How does a small helical protein hold on to a surface that mixes oily and polar chemistry? Our site is built mostly from strands, with aromatic and aliphatic side chains to cover, and charges, hydroxyls and backbone groups that need partners if they give up their water. It belongs to the ribosome maturation factor RimM of Candidatus Portiera aleyrodidarum.

Here is the target: MGIITKTYGVKGWVKIYSYTTPICNIIDYSRLWILEIKGKNIYFKVKHIYLVNRFILVQLNGIKTREKAKAIIGSLIKLPNKILPKLPKGEYYWYQLEKLNVFNKEKKYIGKVNYIFVTGANDVLVVNNKKNSKEYLLPTSVINNVDIIKGIIIVN

And here is our starting minibinder, 65 residues long: GLTKEQQKKIIDKGIKDFEKKFPKLKNDPFYKEVKRLLEIAKEQANLEIYLQIVKFGIKILKDLL

The two are predicted to dock like this:
């Protein structure tokens, strides 16, 4: 699913390169990872995982220092369960919302989802409109409707 | 309630305080992205989104120090 590329800070955070399509799909598996280290598979609980733009920052349980983080650089990330459960209607995984076109209820085009800024509370769509070169921040709470097949989000 | 102009002023002061809190991180890619989002929140005059982003940014950047 991905690889640990470098340390980030002094408290054990690491940067991840995700092989998933879209890149944010790895976040939806954010409970338990398997790291392949020197041919051995070692289980780690994901303590925190954040996506900011294309940067995935992770803190694994037990990896609390830069030294321990350095020891896992280059590790391949494997997932014990590769199948995401289907969500109830009206709920979506982050990877499903990326790159969708966003319109308001009056059918005005706002832009395309660049990424979702995940805070763990009220997540924020970062929407890019290439026609006016502007970006818009929309809380996920204003989403009225999502049509995955048509690739459309309607906001209030 | 606060007017859009009042919200922009509060956000602008908050961005300056955020910059002062992390002066050695101004070239960090995560710091740059958080600051970019804070500036968009200022343009929208959206204090609520600003507060969510700045609180999260401080939480993460503090761990770099």
């Amino acid at each position: 699913m991905g690889i640990i590329t470098k340390t980030y800070g002094v408290k054990g955070w690491v940067k991840i390169y995700s092989y998933t399509t879209p890149i944010c799909n790895i976040i939806d598996y954010s409970r338990l990872w398997i790291l392949e280290i020197k041919g051995k598979n070692i289980y780690f609980k994901v303590k925190h995982i954040y996506l900011v733009n294309r940067f995935i920052l992770v803190q694994l349980n037990g990896i609390k220092t830069r030294e321990k983080a350095k020891a896992i650089i280059g590790s391949l990330i494997k997932l014990p369960n590769k199948i995401l459960p289907k969500l109830p209607k009206g709920e979506y995984y982050w990877y499903q919302l990326e790159k969708l076109n966003v319109f308001n209820k009056e059918k005005k085009y706002i832009g395309k989802v660049n990424y979702i800024f995940v805070t763990g509370a009220n997540d924020v769509l970062v929407v890019n409109n290439k026609k006016n070169s502007k970006e818009y921040l929309l809380p996920t709470s204003v989403i009225n409707n999502v049509d995955i097949i048509k690739g459309i989000i309607i906001v209030n | 309630g606060l007017t859009k102009e009042q919200q922009k002023k509060i956000i602008d002061k908050g961005i300056k305080d955020f910059e002062k809190k992390f002066p050695k991180l101004k070239n960090d890619p995560f710091y740059k992205e958080v600051k970019r989002l804070l500036e968009i929140a200022k343009e929208q005059a959206n204090l609520e989104i600003y507060l969510q982003i700045v609180k999260f940014g401080i939480k993460i950047l503090k761990d770099l120090l």

The structures are computed, and every verdict on binding comes from calculation rather than experiment. The binder meets the site mainly with its second and third helices. All substitutions are in the binder, and each mutant is built from, and compared with, the best design so far.

## Position 52

We begin with Q52D, which is predicted to strengthen binding. In helix 3, glutamine simply rests against the target's loop residue N122, whereas aspartate forms a hydrogen bond with it. The shorter side chain probably puts an acceptor just where the asparagine can use it. We keep D52.

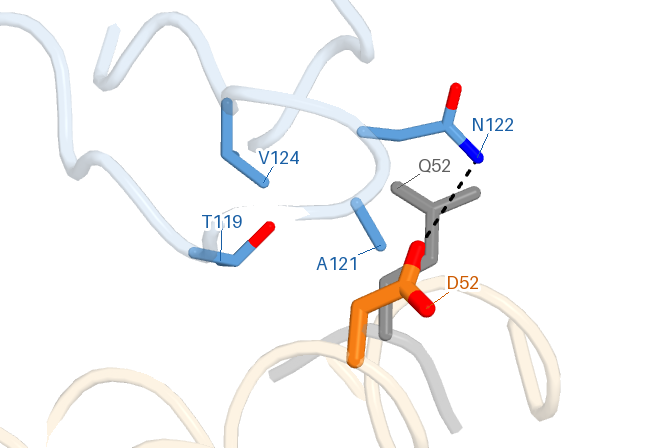
Q52D beside target T119, N122 and V124, with the old side chain gray, the new one orange and target residues blue. Dashes in these pictures mark polar contacts in a single prediction; the discussion ignores those that don't recur across predictions.

## Positions 30 and 56

Next come F30V and F56P, together a predicted gain. In helix 2, residue 30 trades target F117 for Y8 while staying on V52. In helix 3, proline keeps target F117 and T119 but leaves Y50. Removing bulky rings may let the helices settle closer, though we cannot divide the credit here. Both substitutions go forward.

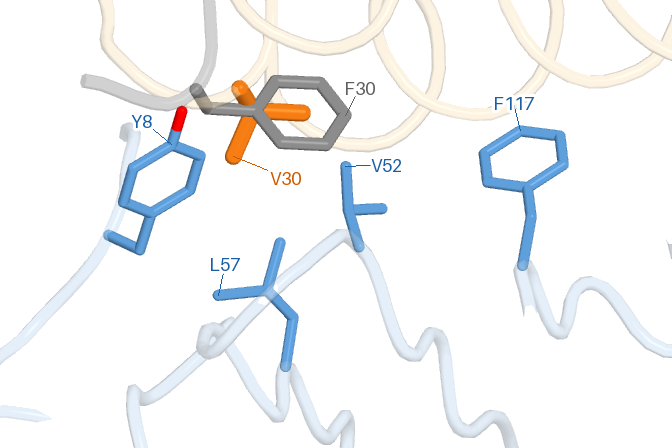
F30V with target Y8, V52, L57 and F117.

## Positions 23, 54 and 64

The mutant with P23K, V54A and L64W scores above the best design so far. Residues 23 and 54 have no lasting target contact, before or after. Near the end of helix 3, L64 meets target Y8, W13 and L57, while tryptophan lies against Y8 and G9, where glycine may leave room for a flat ring. Binder P56 also gains packing and a backbone hydrogen bond with target Y50. No substitution is isolated, and we carry all three forward.

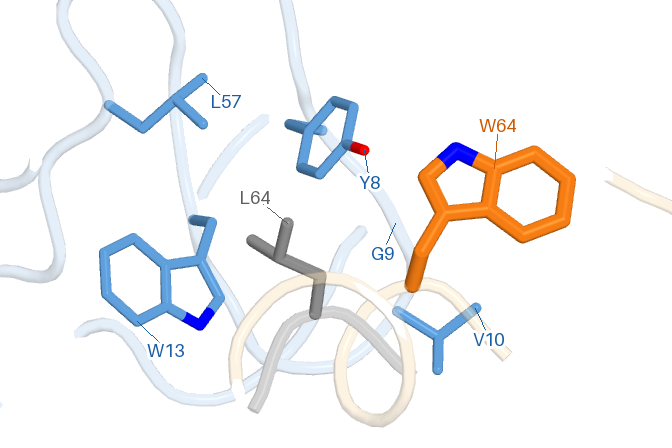
L64W with target Y8, G9, W13 and L57.

## Position 53

I53M brings a large predicted loss. This helix 3 isoleucine sits on target F117 and V124, and methionine reaches L137 as well. But binder L37 loses L137, and P56 loses its hydrogen bond to Y50. The longer chain may be displacing a neighbor, so we stay with isoleucine.

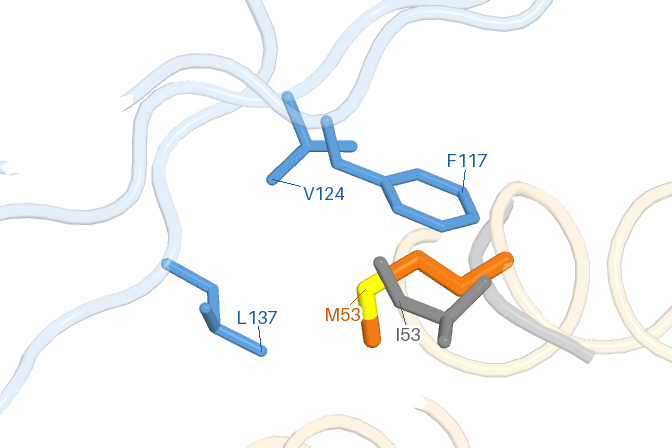
I53M with target F117, V124 and L137.

## Positions 30, 55 and 64

Combining V30F, K55A and W64L is predicted to weaken binding sharply. By now V30 nestles against target Y8, F55 and L57; phenylalanine exchanges F55 for V52. L64 keeps Y8 but gives up G9, and residue 55 makes no regular contact either way. The bond from binder P56 to target Y50 also goes. We cannot assign blame from this mutant alone, and we drop it.

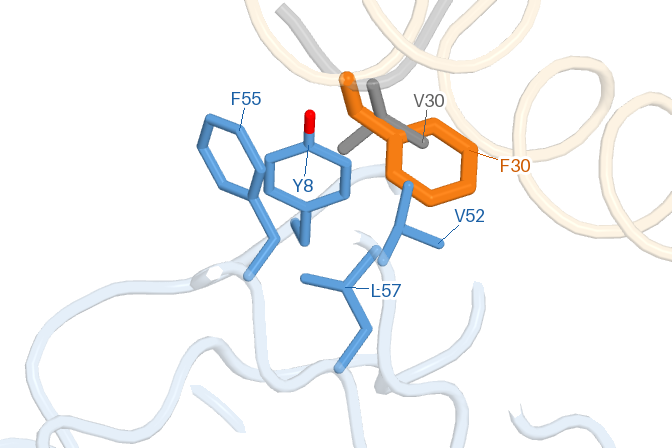
V30F with target Y8, V52, F55 and L57.

## Position 65

L65V is expected to be a weaker binder, so leucine stays. Both versions of this terminal residue only graze target V10. The bond from binder P56 to target Y50 disappears, but the local contacts do not explain why.

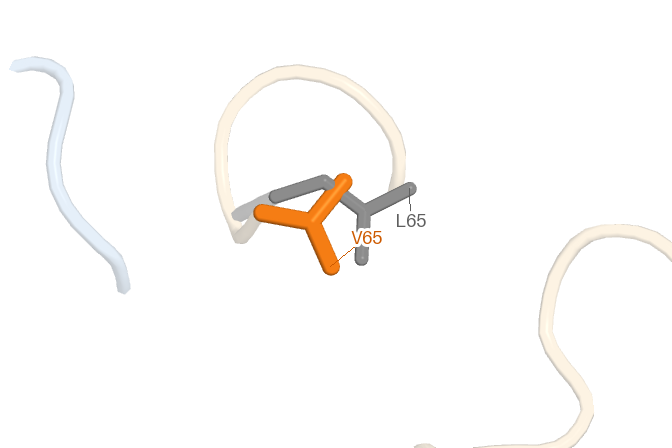
L65V, with no target residue near enough to be drawn.

## Positions 37 and 40

With L37Q and I40T, the design scores far below the best so far and is set aside. In helix 2, L37 covers target F117, V126 and L137, and I40 leans on E135 and L137. The mutant has no reliable binding arrangement. Polar groups are plausibly poor replacements over this oily patch.

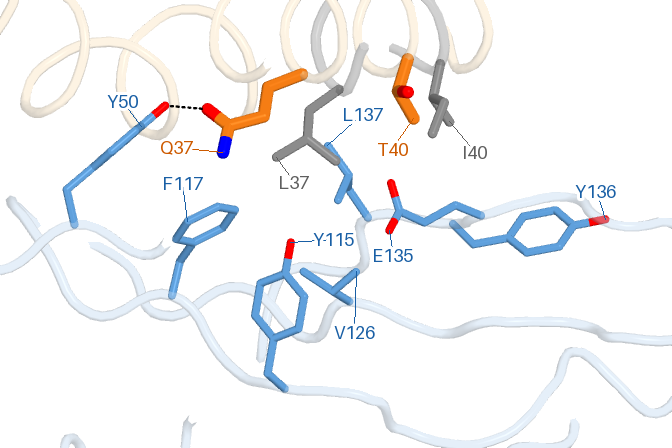
L37Q and I40T with target F117, V126, E135 and L137.

## Positions 30 and 49

V30F paired with I49T is a large predicted loss, and we keep neither. Residue 30 leaves target Y8 and F55, picking up V52. In helix 3, I49 spans target V124, L137 and P139, while the smaller, more polar threonine reaches only L137. Binder D28 also loses its hydrogen bond to Y8.

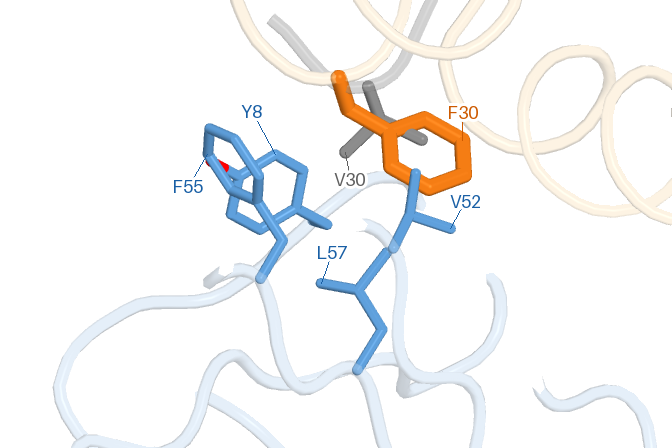
V30F with target Y8, V52, F55 and L57.

## Position 30

What about V30F alone? It is expected to be a much weaker binder. Again the ring sits on target V52 and L57, abandoning Y8 and F55, and binder D28 comes away from Y8. In this design the space seems sized for valine, which we retain. Since V30F is so costly by itself, we cannot judge the substitutions that accompanied it.

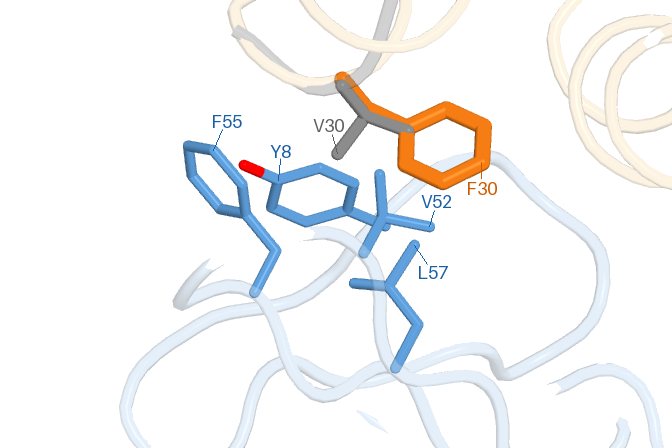
V30F alone, among target Y8, V52, F55 and L57.

## Position 34

V34Y is predicted to weaken binding. This helix 2 valine hardly reaches target V52, while tyrosine presses against V52 and F117. Meanwhile binder L37 loses L137, I53 loses V124, and P56 loses its bond to Y50. The ring may act as a wedge, so valine remains.

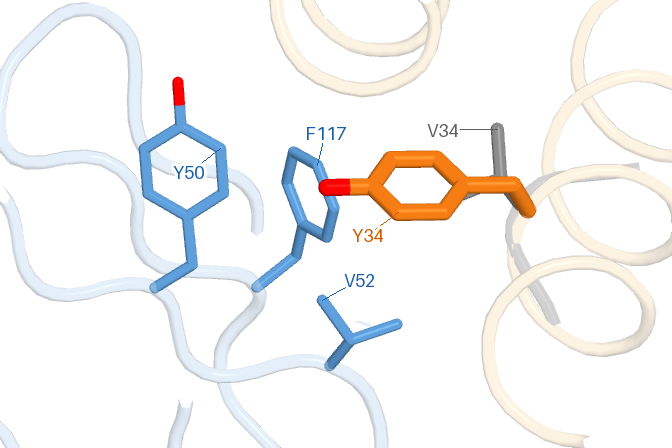
V34Y with target Y50, V52 and F117.

## Positions 37, 59 and 65

L37E, K59H and L65K together score far below the best design so far. Binder K59, in helix 3, only skims target H48 and Y50, as L65 skims V10. The mutant cannot be placed with confidence, and we discard it. Our main suspect is the charge at 37, where leucine covered target F117, V126 and L137.

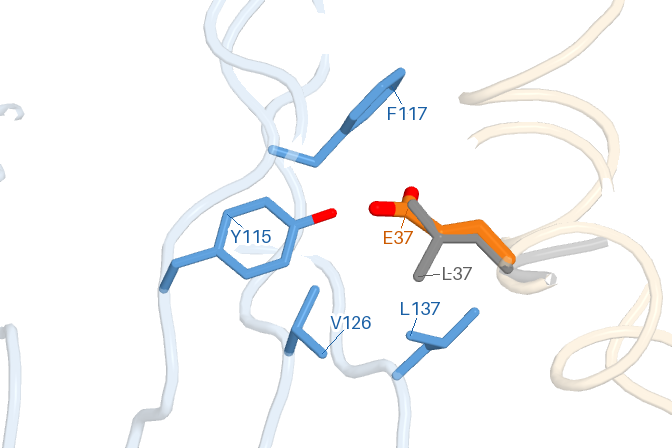
L37E overlaid on the earlier pose, with target Y115, F117, V126 and L137.

## Position 33

For E33S, the predicted loss is large. This helix 2 glutamate lies along target V52, N53 and Y115 and hydrogen bonds to the tyrosine. Serine merely brushes V52, N53 and F55. It is still polar, but apparently too short to reach Y115. We keep glutamate.

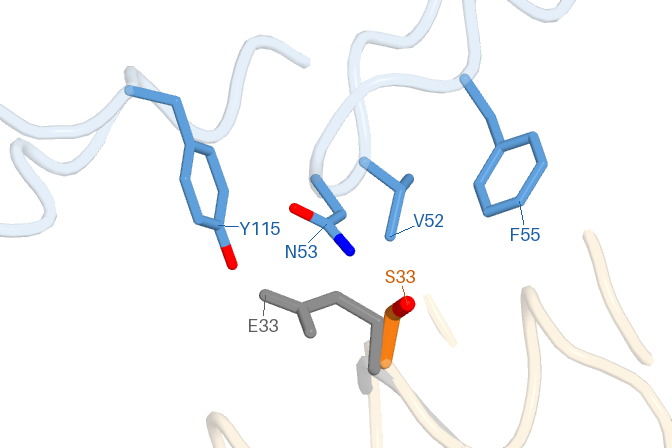
E33S with target V52, N53, F55 and Y115.

## Positions 44, 61 and 63

Q44W, L61K and D63Q make what is expected to be a far weaker binder, and none is adopted. Q44, in helix 2, hydrogen bonds to the backbone of target L137. In helix 3, D63 bonds to target W13 and, backbone to backbone, to V10, while L61 scarcely meets Y8. No dependable complex emerges. Disturbing polar anchors on both helices could explain that, but the effects are entangled.

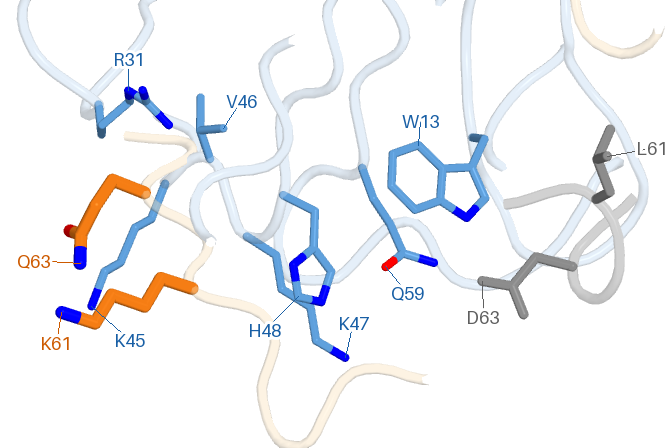
D63Q and L61K overlaid on the earlier pose, with target W13, K47, H48 and Q59.

## Positions 28, 33 and 36

The combination D28E, E33K and R36K is predicted to weaken binding greatly, so we leave it behind. Binder D28, in a loop, hydrogen bonds to target Y8, E33 bonds to Y115, and R36 forms a salt bridge with E135. The mutant's placement is uncertain. Reversing the charge at 33 is the most drastic change, though altered reach at 28 and 36 may matter too.

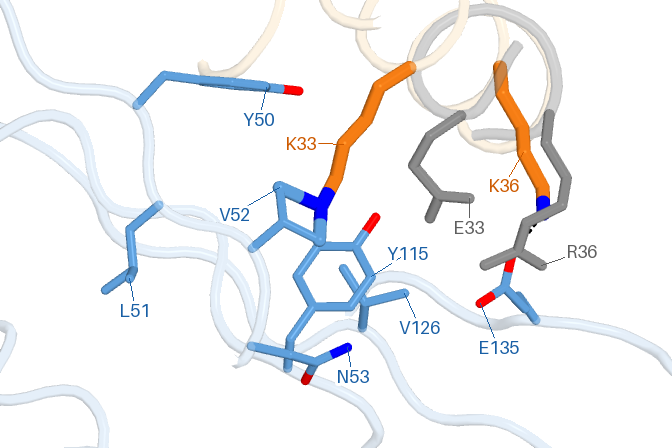
E33K and R36K with target V52, N53, Y115 and E135.

## Position 41

A41M scores well below the best design so far. In helix 2, alanine is only just in reach of target L137, and methionine makes full contact. But binder Q44 loses L137, shifting its hydrogen bond to the backbone of E135, and I53 loses V124. The added bulk seems to crowd its neighbors, so alanine stays.

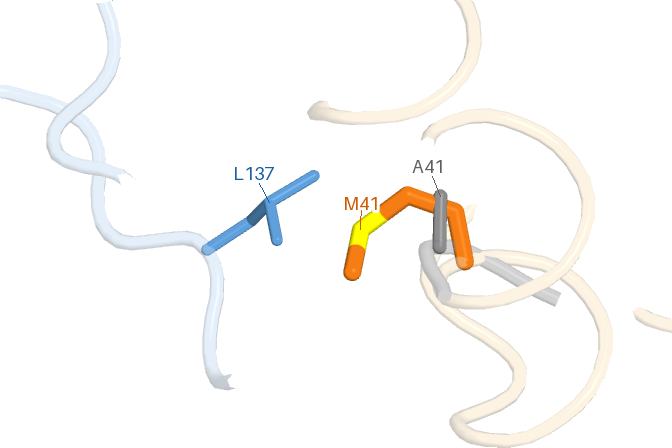
A41M beside target L137.

## Positions 30 and 37

V30L with L37Q gives a large predicted loss and is not kept. We get no trustworthy pose to replace the contacts of V30 with target Y8, F55 and L57, or of L37 with F117, V126 and L137. Each mutant that makes 37 polar has fared this way, although always alongside other substitutions.

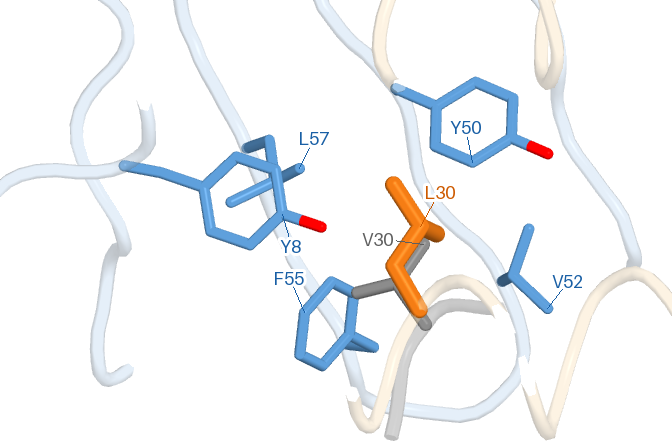
V30L with target Y8, V52, F55 and L57.

## Position 63

D63I is expected to be a much weaker binder, with no confidently modelled complex. Aspartate lies against target K11 and W13 and hydrogen bonds to the tryptophan. Isoleucine's side chain cannot make that bond or complement the lysine's charge, which probably explains the result. D63 is retained.

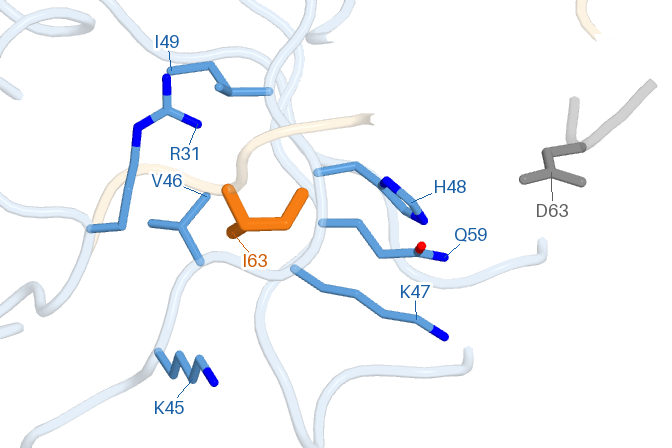
D63I overlaid on the earlier pose, with target R31, K47, H48 and Q59.

## Positions 33 and 37

E33R plus L37V is predicted to weaken binding substantially, and we pass it over. The binder shifts on the target. Arginine touches target Y19 and Y115 without glutamate's hydrogen bond, and valine exchanges V126 for Y115. Binder D28 and P29 come off target Y8 and F55. Either the reversed charge or the shorter hydrophobe could drive the move.

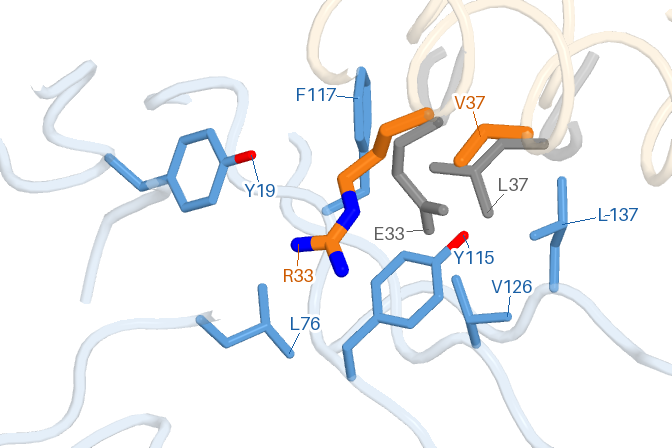
E33R and L37V, with the old binder overlaid on the new pose, near target Y19, Y115, F117 and L137.

## Positions 28, 34 and 56

D28G, V34Q and P56E score far below the best design so far and are not taken up. Glycine gives up target Y8. Q34 gains a hydrogen bond to target Y50, and E56 bonds to H48 in place of proline's bond to Y50. Binder V30 loses F55 and L57, and L37 loses L137. The new polar contacts apparently cannot repay these losses.

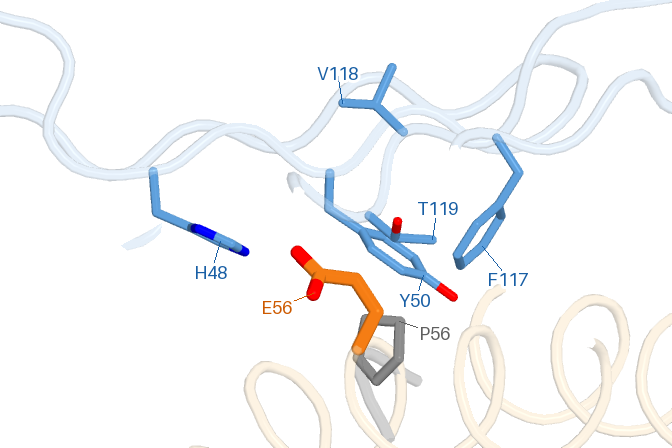
P56E with target H48, Y50, F117 and T119.

## What this target asks for

The best design overall is the third mutant, carrying P23K, F30V, Q52D, V54A, F56P and L64W. It scores far above the start, with a confidently predicted interface.

Its sequence is: GLTKEQQKKIIDKGIKDFEKKFKKLKNDPVYKEVKRLLEIAKEQANLEIYLDIAKPGIKILKDWL

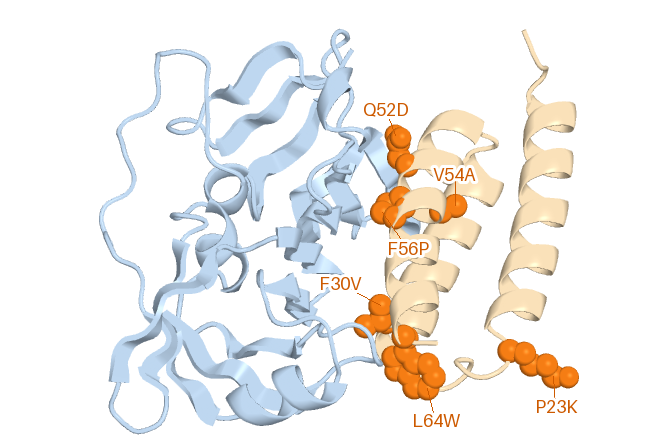
The final complex, target pale blue and binder pale orange, with side chains that differ from the start as orange spheres.

The predictions favor aliphatic binder residues, L37, I40, I49 and I53, over the patch formed by target F117, V124, V126 and L137. They favor a compact valine at 30 against target Y8, F55 and L57. Binder P56 on Y50 and W64 on Y8 and G9 belong to the favored design, though neither is tested alone.

Around this packing, they favor polar groups with the right reach: binder D52 for target N122, E33 for Y115 and D63 for W13, each supported by a single substitution. Binder D28, R36 and Q44 pair with target Y8, E135 and the L137 backbone, on less direct evidence.

They disfavor polar side chains at binder position 37, a short or positive residue at 33, a hydrophobe at 63, and bulkier or longer replacements at 30, 34, 41 and 53. On this surface, an added contact often comes at the expense of a neighbor's.